# Reading a Binding Site, One Swap at a Time

The most distinctive feature of this site is a histidine in a loop, with β-strand residues on either side of it. Its ring can stack, pack or hydrogen-bond, so what should a binder put against it? The target is a DUF1934 domain-containing protein from Bacilli, and the binder is a 67-residue minibinder.

Target sequence: MSSVQRNIKVKLQTTIDDQGSKEHNEIKSTGKFYRKGKMDVLIFDEIMEKEMKVKNFITIQEGSVNIKRTGLVSMNQKFDINRRTENVYKHPHGAIHMETFTKKIAYKLKDEACGQLILSYTVKLNGQPDERKHELILSFNEEDSQ

Starting binder: MRRFFLDLEAYSIEEAAEFLRFLLKSNAFTGFSRSFREKILEQFKEKYGEEGAERVKEIFKEYFEKR

Structure prediction before any mutation:
């Protein structure tokens, strides 16, 4: 039940509020979109510097999102609405245990490969009580084949 | 049990600094409060001494004071 993979342009915007210190990050990339059963899948690379390459594998289904990152780092972060989930973010020189609490998942598919995902969630790092407030907006549009 | 935000697994200051620089550019971890940054500095000082603390100050200056 997989659809044909479609070429997409991706914009990933993140805002992190750490005790009033707000930072915004934006990446733009190209990638693939397809559907597999009840799941929508996005695959795209983040190329930051020559050796800092991260592959993103994002799966979206009802009430649940999974963001997997591989390459220089590895992470598999699950978002279940109104639930706490845990993962370990691994880098060659260190790690971070992450506890995620998902407050909002909003997903809209406008066309066969055009849509937007919004995640609102908090993260605690290494069991510390400080919460970091995250908003993630993933926008994607089918790439013009011309 | 854990006193710090990061598990540092690097033997050298240079490797630990590479990890910290990566986190600062990552869309998963940007947004370091002053108290968060102070804990990172304390962690590097405890593990690597004054040279580690100085390296963290240089990294934070690069990312937060030149923007």
């Amino acid at each position: 039940m997989s659809s044909v993979q479609r070429n997409i342009k991706v914009k990933l915007q993140t805002t992190i509020d750490d005790q009033g210190s707000k930072e915004h990050n934006e990446i733009k990339s190209t990638g693939k979109f397809y559907r597999k059963g009840k799941m929508d899948v996005l695959i795209f690379d983040e190329i930051m510097e020559k050796e800092m390459k991260v592959k993103n594998f994002i799966t979206i289904q009802e009430g649940s999102v999974n963001i997997k990152r591989t390459g220089l780092v590895s992470m598999n972060q699950k978002f279940d609405i109104n639930r706490r989930t845990e993962n370990v973010y691994k880098h060659p020189h260190g790690a971070i245990h992450m506890e995620t609490f998902t407050k909002k998942i909003a997903y809209k598919l406008k066309d066969e490969a055009c849509g937007q995902l919004i995640l609102s969630y908090t993260v605690k790092l290494n069991g510390q009580p400080d919460e970091r407030k995250h908003e993630l907006i993933l926008s994607f549009n089918e790439e013009d084949s011309q | 049990m854990r006193r710090f935000f990061l598990d540092l697994e690097a033997y050298s200051i240079e490797e630990a600094a590479e990890f910290l620089r990566f986190l600062l550019k990552s869309n998963a971890f940007t947004g370091f409060s002053r108290s968060f940054r102070e804990k990172i500095l304390e962690q590097f000082k405890e593990k690597y001494g004054e040279e580690g603390a100085e390296r963290v100050k240089e990294i934070f200056k690069e990312y937060f004071e030149k923007r």

That histidine is the target's H93. Around it lie greasy residues such as I96 and L72, and charged ones such as E46, R69, D130 and R132. In the starting model, the binder covers them with an N-terminal loop, helix 1 and the start of helix 2.

All structures and binding verdicts here come from computation, not experiment. Each mutant is compared with the incumbent, the best design so far, and replaces it only if predicted to be better.

## 1. Position 10

What happens with A to K at position 10, in the loop before helix 1? The binder's A10 packs against H93 and pairs with it backbone to backbone.

Result: the swap is strongly disfavored by the calculation, and the incumbent stays. K10 has no steady target contact, and nearby loop contacts from R2 and D7 disappear too. A long, charged side chain probably fits poorly where a small one lay close to H93.

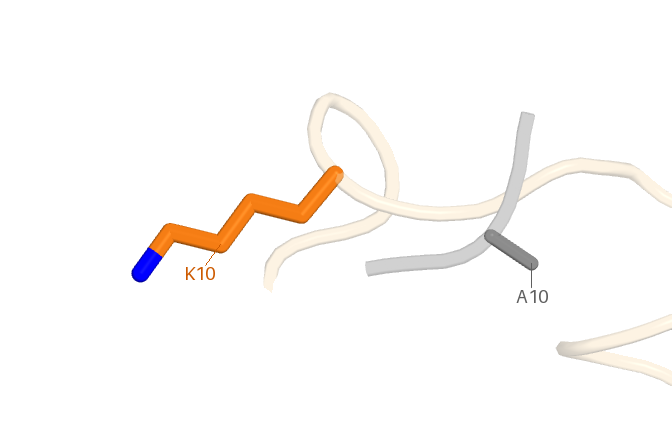
A to K at position 10, old side chain gray and new one orange, with no target residue (blue) close enough to be drawn. Here and below, any dashes link polar atoms that lie close in one sampled model; the discussion ignores those that don't recur across predictions.

## 2. Position 64

Can a hydroxyl help at the edge? The swap is F to Y at position 64, in helix 3, where the binder's F64 only grazes the target's E23.

Result: this mutant is predicted to be neutral, so the incumbent stays. Y64 does pack on E23 and hydrogen-bond to it, but several N-terminal loop contacts are lost, which may cancel the gain.

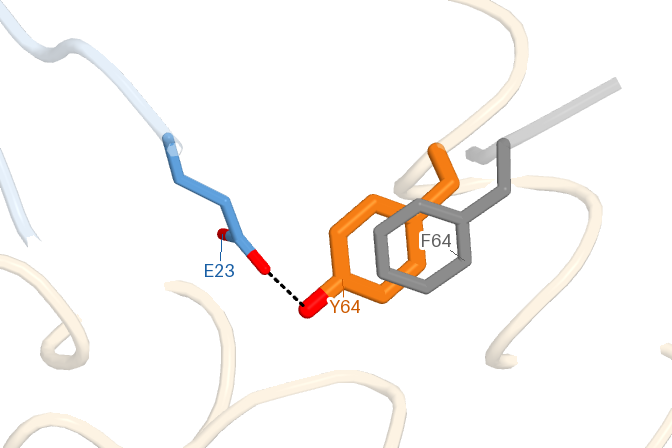
F to Y at position 64, beside the target's E23.

## 3. Position 5

What of the same change, F to Y, at position 5 in the N-terminal loop? The binder's F5 packs on Q128 and D130, and its backbone hydrogen-bonds to N126.

Result: the mutant outperforms the incumbent in silico and takes its place. Y5 keeps those contacts, adds packing on L125 and gains a hydrogen bond to D130. The likely reason is that tyrosine keeps the aromatic ring while offering a polar group to an acidic neighbor.

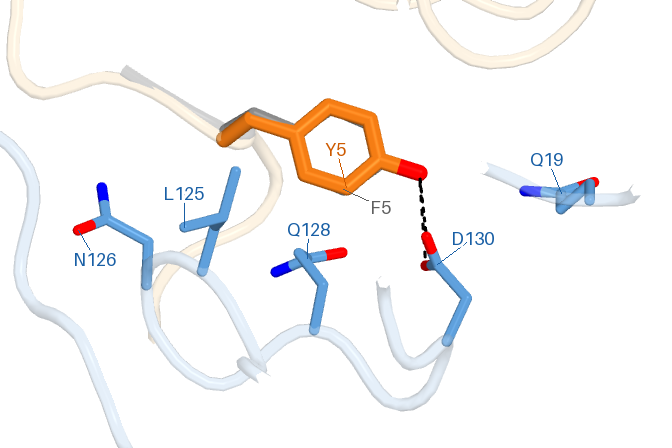
F to Y at position 5, with the target's Q19, L125, N126, Q128 and D130.

## 4. Positions 2, 7 and 33

Do polar loop residues matter? Three swaps arrive together: R to L at position 2, D to V at position 7 and S to Y at position 33. The binder's R2 packs on H97 and N126, D7 hydrogen-bonds to N126 and pairs with A95 through its backbone, and S33 hydrogen-bonds to D18.

Result: this is a far poorer predicted binder, and the incumbent stays. The model gives no reliable placement, so new contacts can't be read. Losing polar partners may contribute, but no single swap can be blamed.

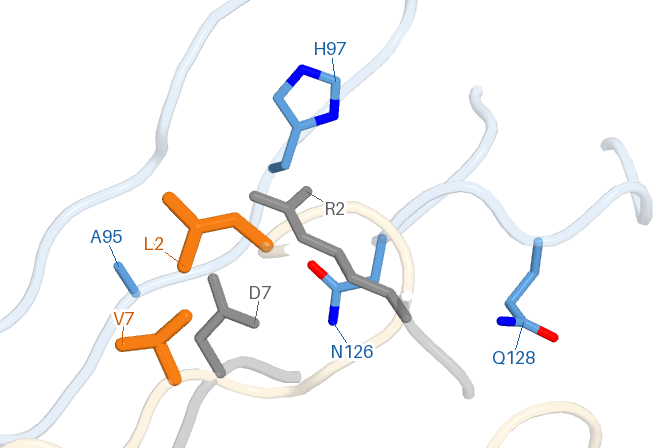
R to L at position 2 and D to V at position 7, near the target's A95, H97, N126 and Q128.

## 5. Positions 28, 31 and 33

Would more bulk fill the end of helix 1? The swaps are A to L at position 28, G to F at position 31 and S to T at position 33. The binder's A28 grazes I16, R69 and H134, G31 offers a backbone hydrogen bond to R132, and S33 bonds to D18.

Result: the trio underperforms in silico, and the incumbent stays. Yet contacts are gained: L28 packs on Y89, F31 on I96 and M98, and T33 on I16 and E23. F19 loses I96 and F22 loses Y89, so the added bulk may displace better-placed rings.

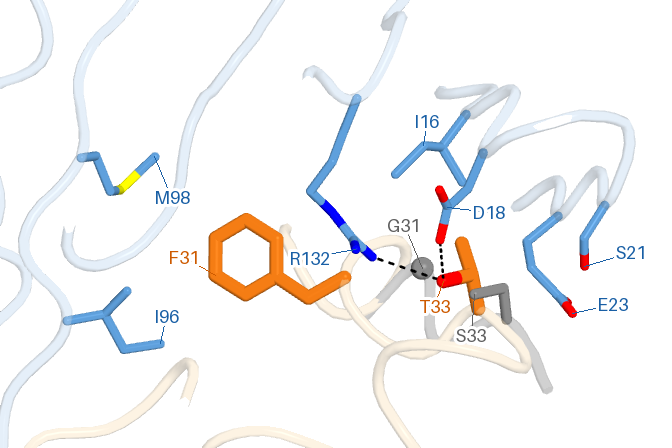
G to F at position 31 and S to T at position 33, with the target's I16, D18, S21, E23, I96, M98 and R132.

## 6. Position 29

Can a charge replace a ring? The swap is F to R at position 29, in helix 1, where the binder's F29 packs on Y89, I96 and M98.

Result: it is predicted to be strongly deleterious, so the incumbent stays. The binder shifts, R29 finds no steady partner, and Y5 loses its packing on L125 and D130. A charged chain is probably a poor substitute for an aromatic one among mostly greasy neighbors.

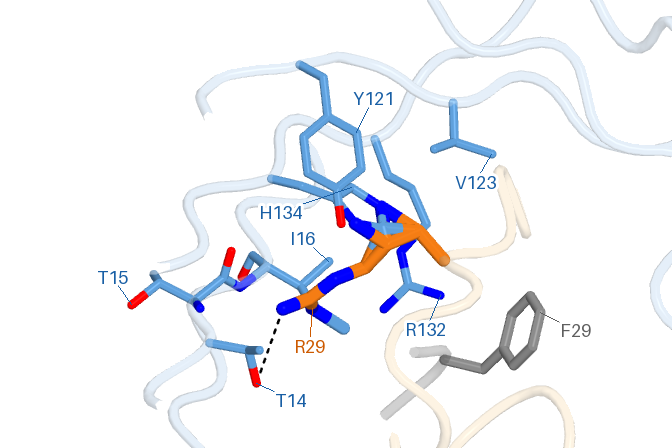
F to R at position 29, with the target's T14, T15, I16, Y121, V123, R132 and H134.

## 7. Positions 6, 8, 18 and 22

What do four swaps do at once: L to P at position 6, L to S at position 8, E to K at position 18 and F to Y at position 22? The binder's L6 packs on I96, L8 grazes H93, E18 packs on H93, and F22 sits among M48, L72, V73, Y89 and H91.

Result: the calculation strongly disfavors the mutant, and the incumbent stays. No trustworthy pose emerges, so the contacts can't show which swap does the harm.

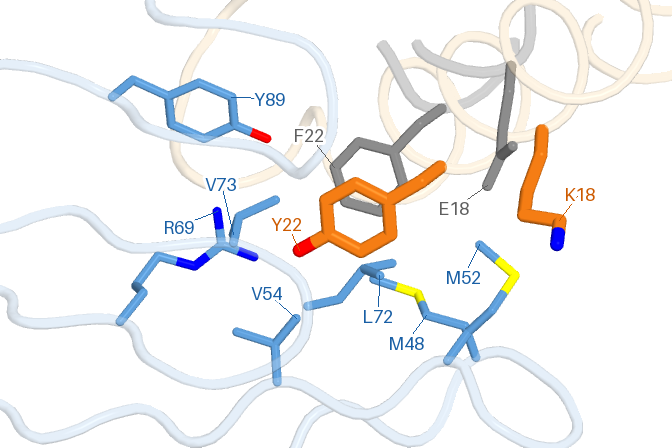
E to K at position 18 and F to Y at position 22, with the target's M48, M52, V54, R69, L72, V73 and Y89.

## 8. Positions 22, 26 and 28

Is a smaller side chain tolerable beside a new charge? Helix 1 takes F to V at position 22, S to D at position 26 and A to P at position 28. The binder's F22 fills its greasy pocket, while S26 and A28 touch the target only lightly.

Result: the mutant is predicted to be neutral, and the incumbent stays. V22 keeps only M52, L72 and H91, while D26 forms a salt bridge with R69 and hydrogen-bonds to Y89, despite lying near the acidic E46. Gains and losses may balance, but the pose also shifts.

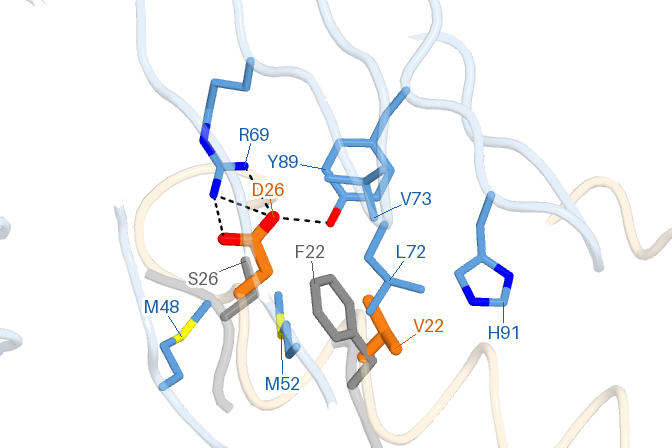
F to V at position 22 and S to D at position 26, with the target's M48, M52, R69, L72, V73, Y89 and H91.

## 9. Positions 7, 18 and 28

Does an acid one carbon longer do the same job? The swaps are D to E at position 7, E to M at position 18 and A to G at position 28. The binder's D7 bonds to N126 and A95, E18 packs on H93, and A28 barely meets the target.

Result: this is a poorer predicted binder, so the incumbent stays. E7 keeps A95 but loses the N126 hydrogen bond, M18 still packs on H93, and G28 makes only light contact. The lost bond may matter, though the swaps aren't separated.

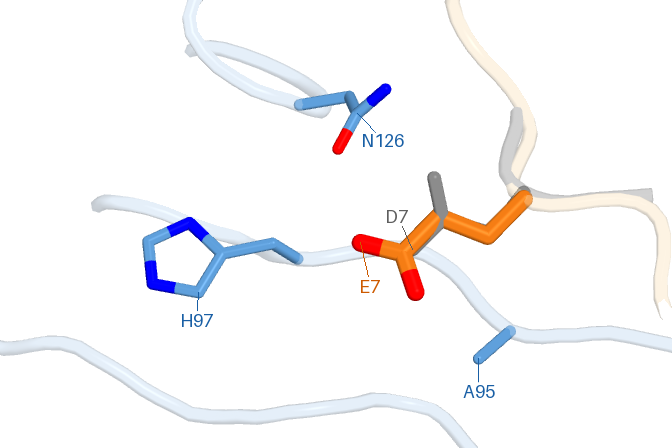
D to E at position 7, with the target's A95, H97 and N126.

## 10. Position 27

Is a shorter polar residue enough? The swap is N to S at position 27, in helix 1, where the binder's N27 packs on T14 and hydrogen-bonds to it.

Result: the outcome is neutral in silico, and the incumbent stays. S27 bonds to T14 through its backbone and to R69 through its side chain. One set of polar contacts seems to stand in for another.

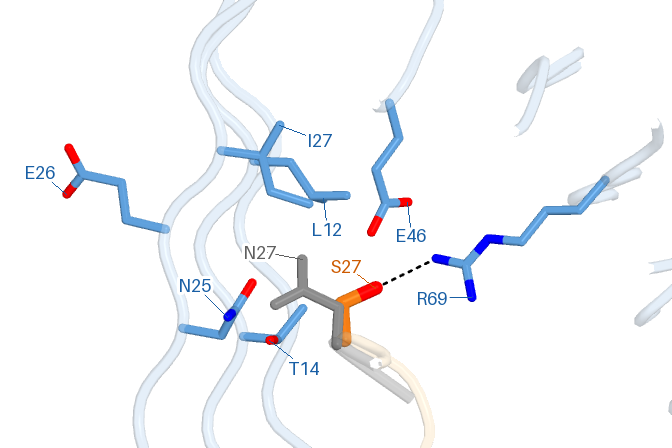
N to S at position 27, with the target's L12, T14, N25, E26, I27, E46 and R69.

## 11. Position 15

Does the charge matter here? The swap is E to Q at position 15, early in helix 1, where the binder's E15 packs on H93.

Result: little changes in the prediction, and the incumbent stays. Q15 still packs on H93. The two side chains are similar in size, so contact probably counts for more than charge.

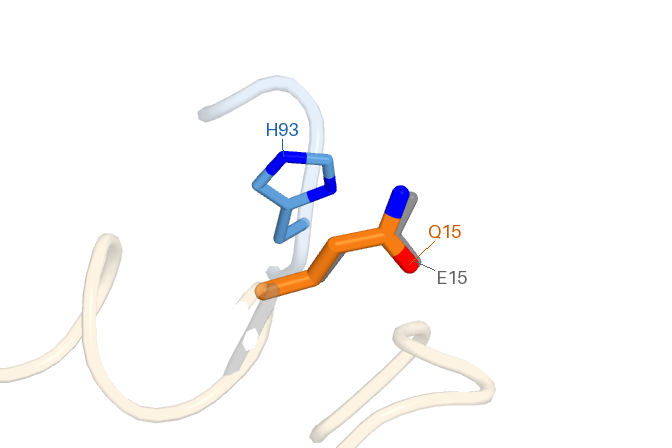
E to Q at position 15, against the target's H93.

## 12. Position 28

How does A to P at position 28 fare alone? The binder's A28, in helix 1, only grazes I16, R69 and H134.

Result: the mutant is disfavored by the calculation, and the incumbent stays. P28 itself touches little, but F19 and F29 both lose I96. Proline tends to disturb helices, which may misplace those rings; in the earlier neutral trio, other swaps could have offset this.

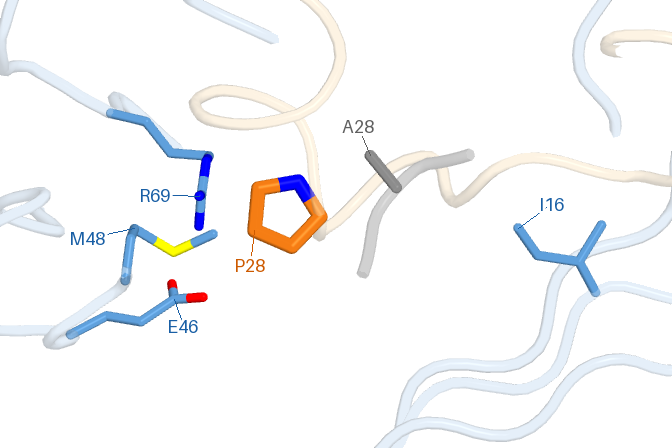
A to P at position 28, with the target's I16, E46, M48 and R69.

## 13. Positions 26, 28 and 33

What if the acid returns with gentler company? The swaps are S to D at position 26, A to G at position 28 and S to T at position 33. The binder's S26 and A28 make light contact, and S33 hydrogen-bonds to D18.

Result: the trio is predicted to be beneficial and becomes the incumbent. D26 bridges to R69 and bonds to Y89, T33 keeps D18 and adds E23, and F29 now packs on L12, R69 and M75. The opposite charges of D26 and R69 may help, but the credit remains shared.

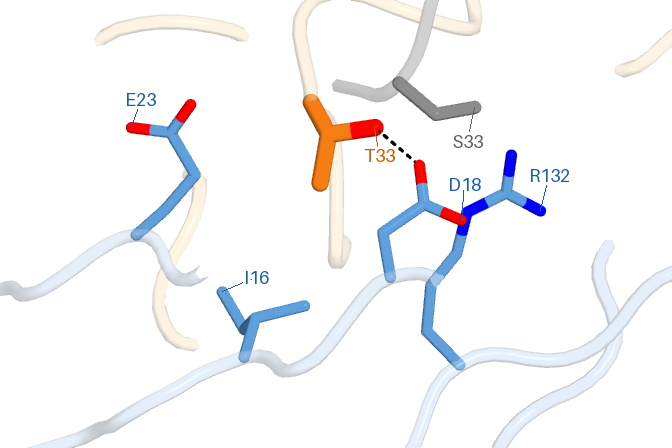
S to T at position 33, with the target's I16, D18, E23 and R132.

## 14. Positions 25, 29 and 64

Can arginine at 29 succeed in this new setting? The swaps are K to E at position 25, F to R at position 29 and F to Y at position 64. The binder's K25 has a salt bridge with E49, F29 packs on L12, I67, R69 and M75, and F64 grazes E23.

Result: the mutant is a far poorer predicted binder, and the incumbent stays. R29 gains a salt bridge with E46 and a hydrogen bond to N56, yet lies near R69, while E25 now sits beside the like-charged E49. These charge clashes may contribute, in unknown shares.

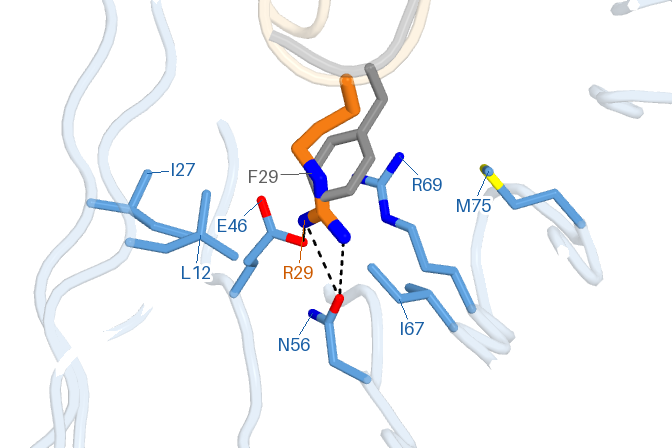
F to R at position 29, with the target's L12, I27, E46, N56, I67, R69 and M75.

## 15. Positions 6, 15, 23 and 34

Can greasy contacts be reshaped without being lost? The swaps are L to I at position 6, E to Q at position 15, L to V at position 23 and R to H at position 34. The binder's L6 and L23 pack on I96, E15 packs on H93, and R34 has a salt bridge with E23.

Result: the mutant outperforms the incumbent in silico and replaces it. I6 and V23 still pack on I96, and Q15 on H93, while H34 only grazes E23. Greasy contact with I96 survives, but the contacts don't show which swap brings the gain.

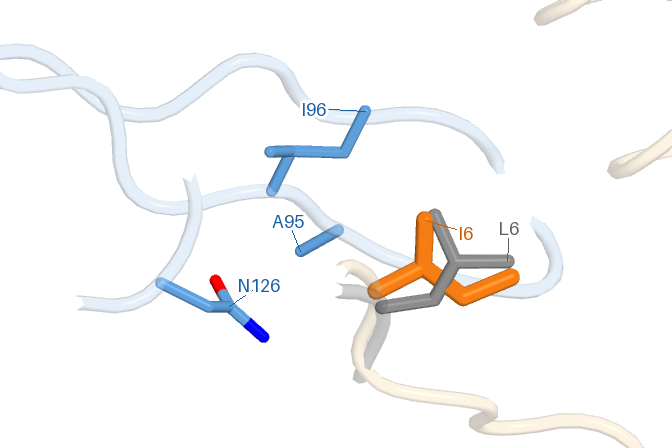
L to I at position 6, with the target's A95, I96 and N126.

## 16. Positions 5, 8 and 39

What if the loop tyrosine becomes basic? The swaps are Y to R at position 5, L to S at position 8 and K to L at position 39. The binder's Y5 packs on Q128 and D130 and bonds to D130, L8 grazes H93, and K39 hydrogen-bonds to Q128.

Result: the trio is predicted to be strongly deleterious, and the incumbent stays. R5 abandons D130 and grazes A95, S8 still makes only light contact, and L39 packs on Q128 without the hydrogen bond. Losing the aromatic contact may hurt, but the swaps are not isolated.

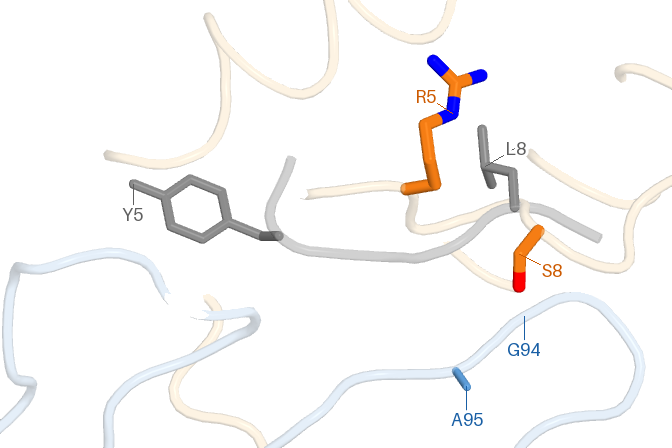
Y to R at position 5 and L to S at position 8, near the target's G94 and A95.

## 17. Positions 19, 22, 26 and 36

How much aromatic surface can go? The swaps are F to L at position 19, F to V at position 22, D to E at position 26 and F to D at position 36. The binder's F19 packs around H91 to A95, F22 fills its pocket, D26 bridges to R69, and F36 packs on L125 and R132.

Result: the calculation strongly disfavors the mutant, and the incumbent stays. L19 keeps H91 and G94, V22 only H91. E26 retains the R69 bridge, and D36 gains one with R132 but sits near D18. Lost aromatic packing is a plausible shared cause.

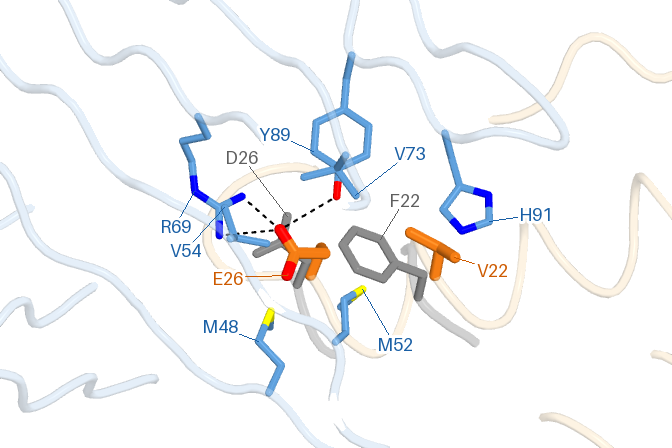
F to V at position 22 and D to E at position 26, with the target's M48, M52, V54, R69, V73, Y89 and H91.

## 18. Positions 6, 10 and 26

Does a larger ring suit position 6? The swaps are I to F at position 6, A to K at position 10 and D to E at position 26. The binder's I6 packs on I96, A10 grazes H93, and D26 bridges to R69.

Result: this mutant strongly underperforms in silico, and the incumbent stays. F6 barely meets I96, K10 again has no steady contact, and E26 keeps its partners. K10 is a likely contributor, given its poor showing alone, but F6 may add to the harm.

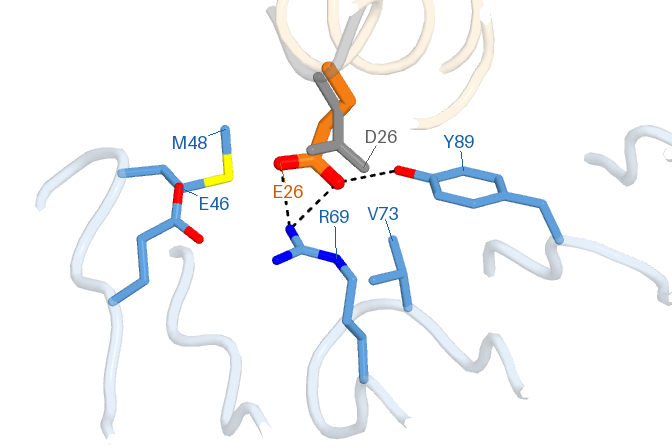
D to E at position 26, with the target's E46, M48, R69, V73 and Y89.

## What this target wants from a binder

The best design overall is the four-swap mutant at positions 6, 15, 23 and 34, which also carries the earlier swaps at 5, 26, 28 and 33. It is predicted to be a far better binder than the start.

Final binder: MRRFYIDLEAYSIEQAAEFLRFVLKDNGFTGFTHSFREKILEQFKEKYGEEGAERVKEIFKEYFEKR

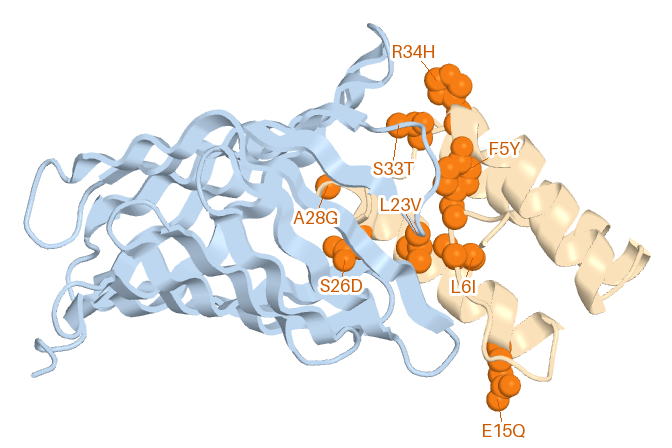
The whole final complex, target pale blue and binder pale orange, with side chains that differ from the start as orange spheres.

The predictions favor aromatic side chains on helix 1. Keep F at 29, where R fails both alone and in company. F19 and F22 cover H91 and its greasy neighbors; replacing them appears in losing groups, though V at 22 was once neutral beside other swaps.

Position 5 favors tyrosine, which reaches D130. Position 10 wants to stay small beside H93, and K should be avoided. At 15, E and Q serve alike. Positions 6 and 23 suit compact greasy residues against I96.

An acid at 26 can pair with R69, and a small polar residue at 33 can meet D18, though neither was tested alone. At 28, avoid proline by itself; glycine's record is mixed. Polar R2 and D7 look worth keeping, with less certainty, because their replacements came only in groups.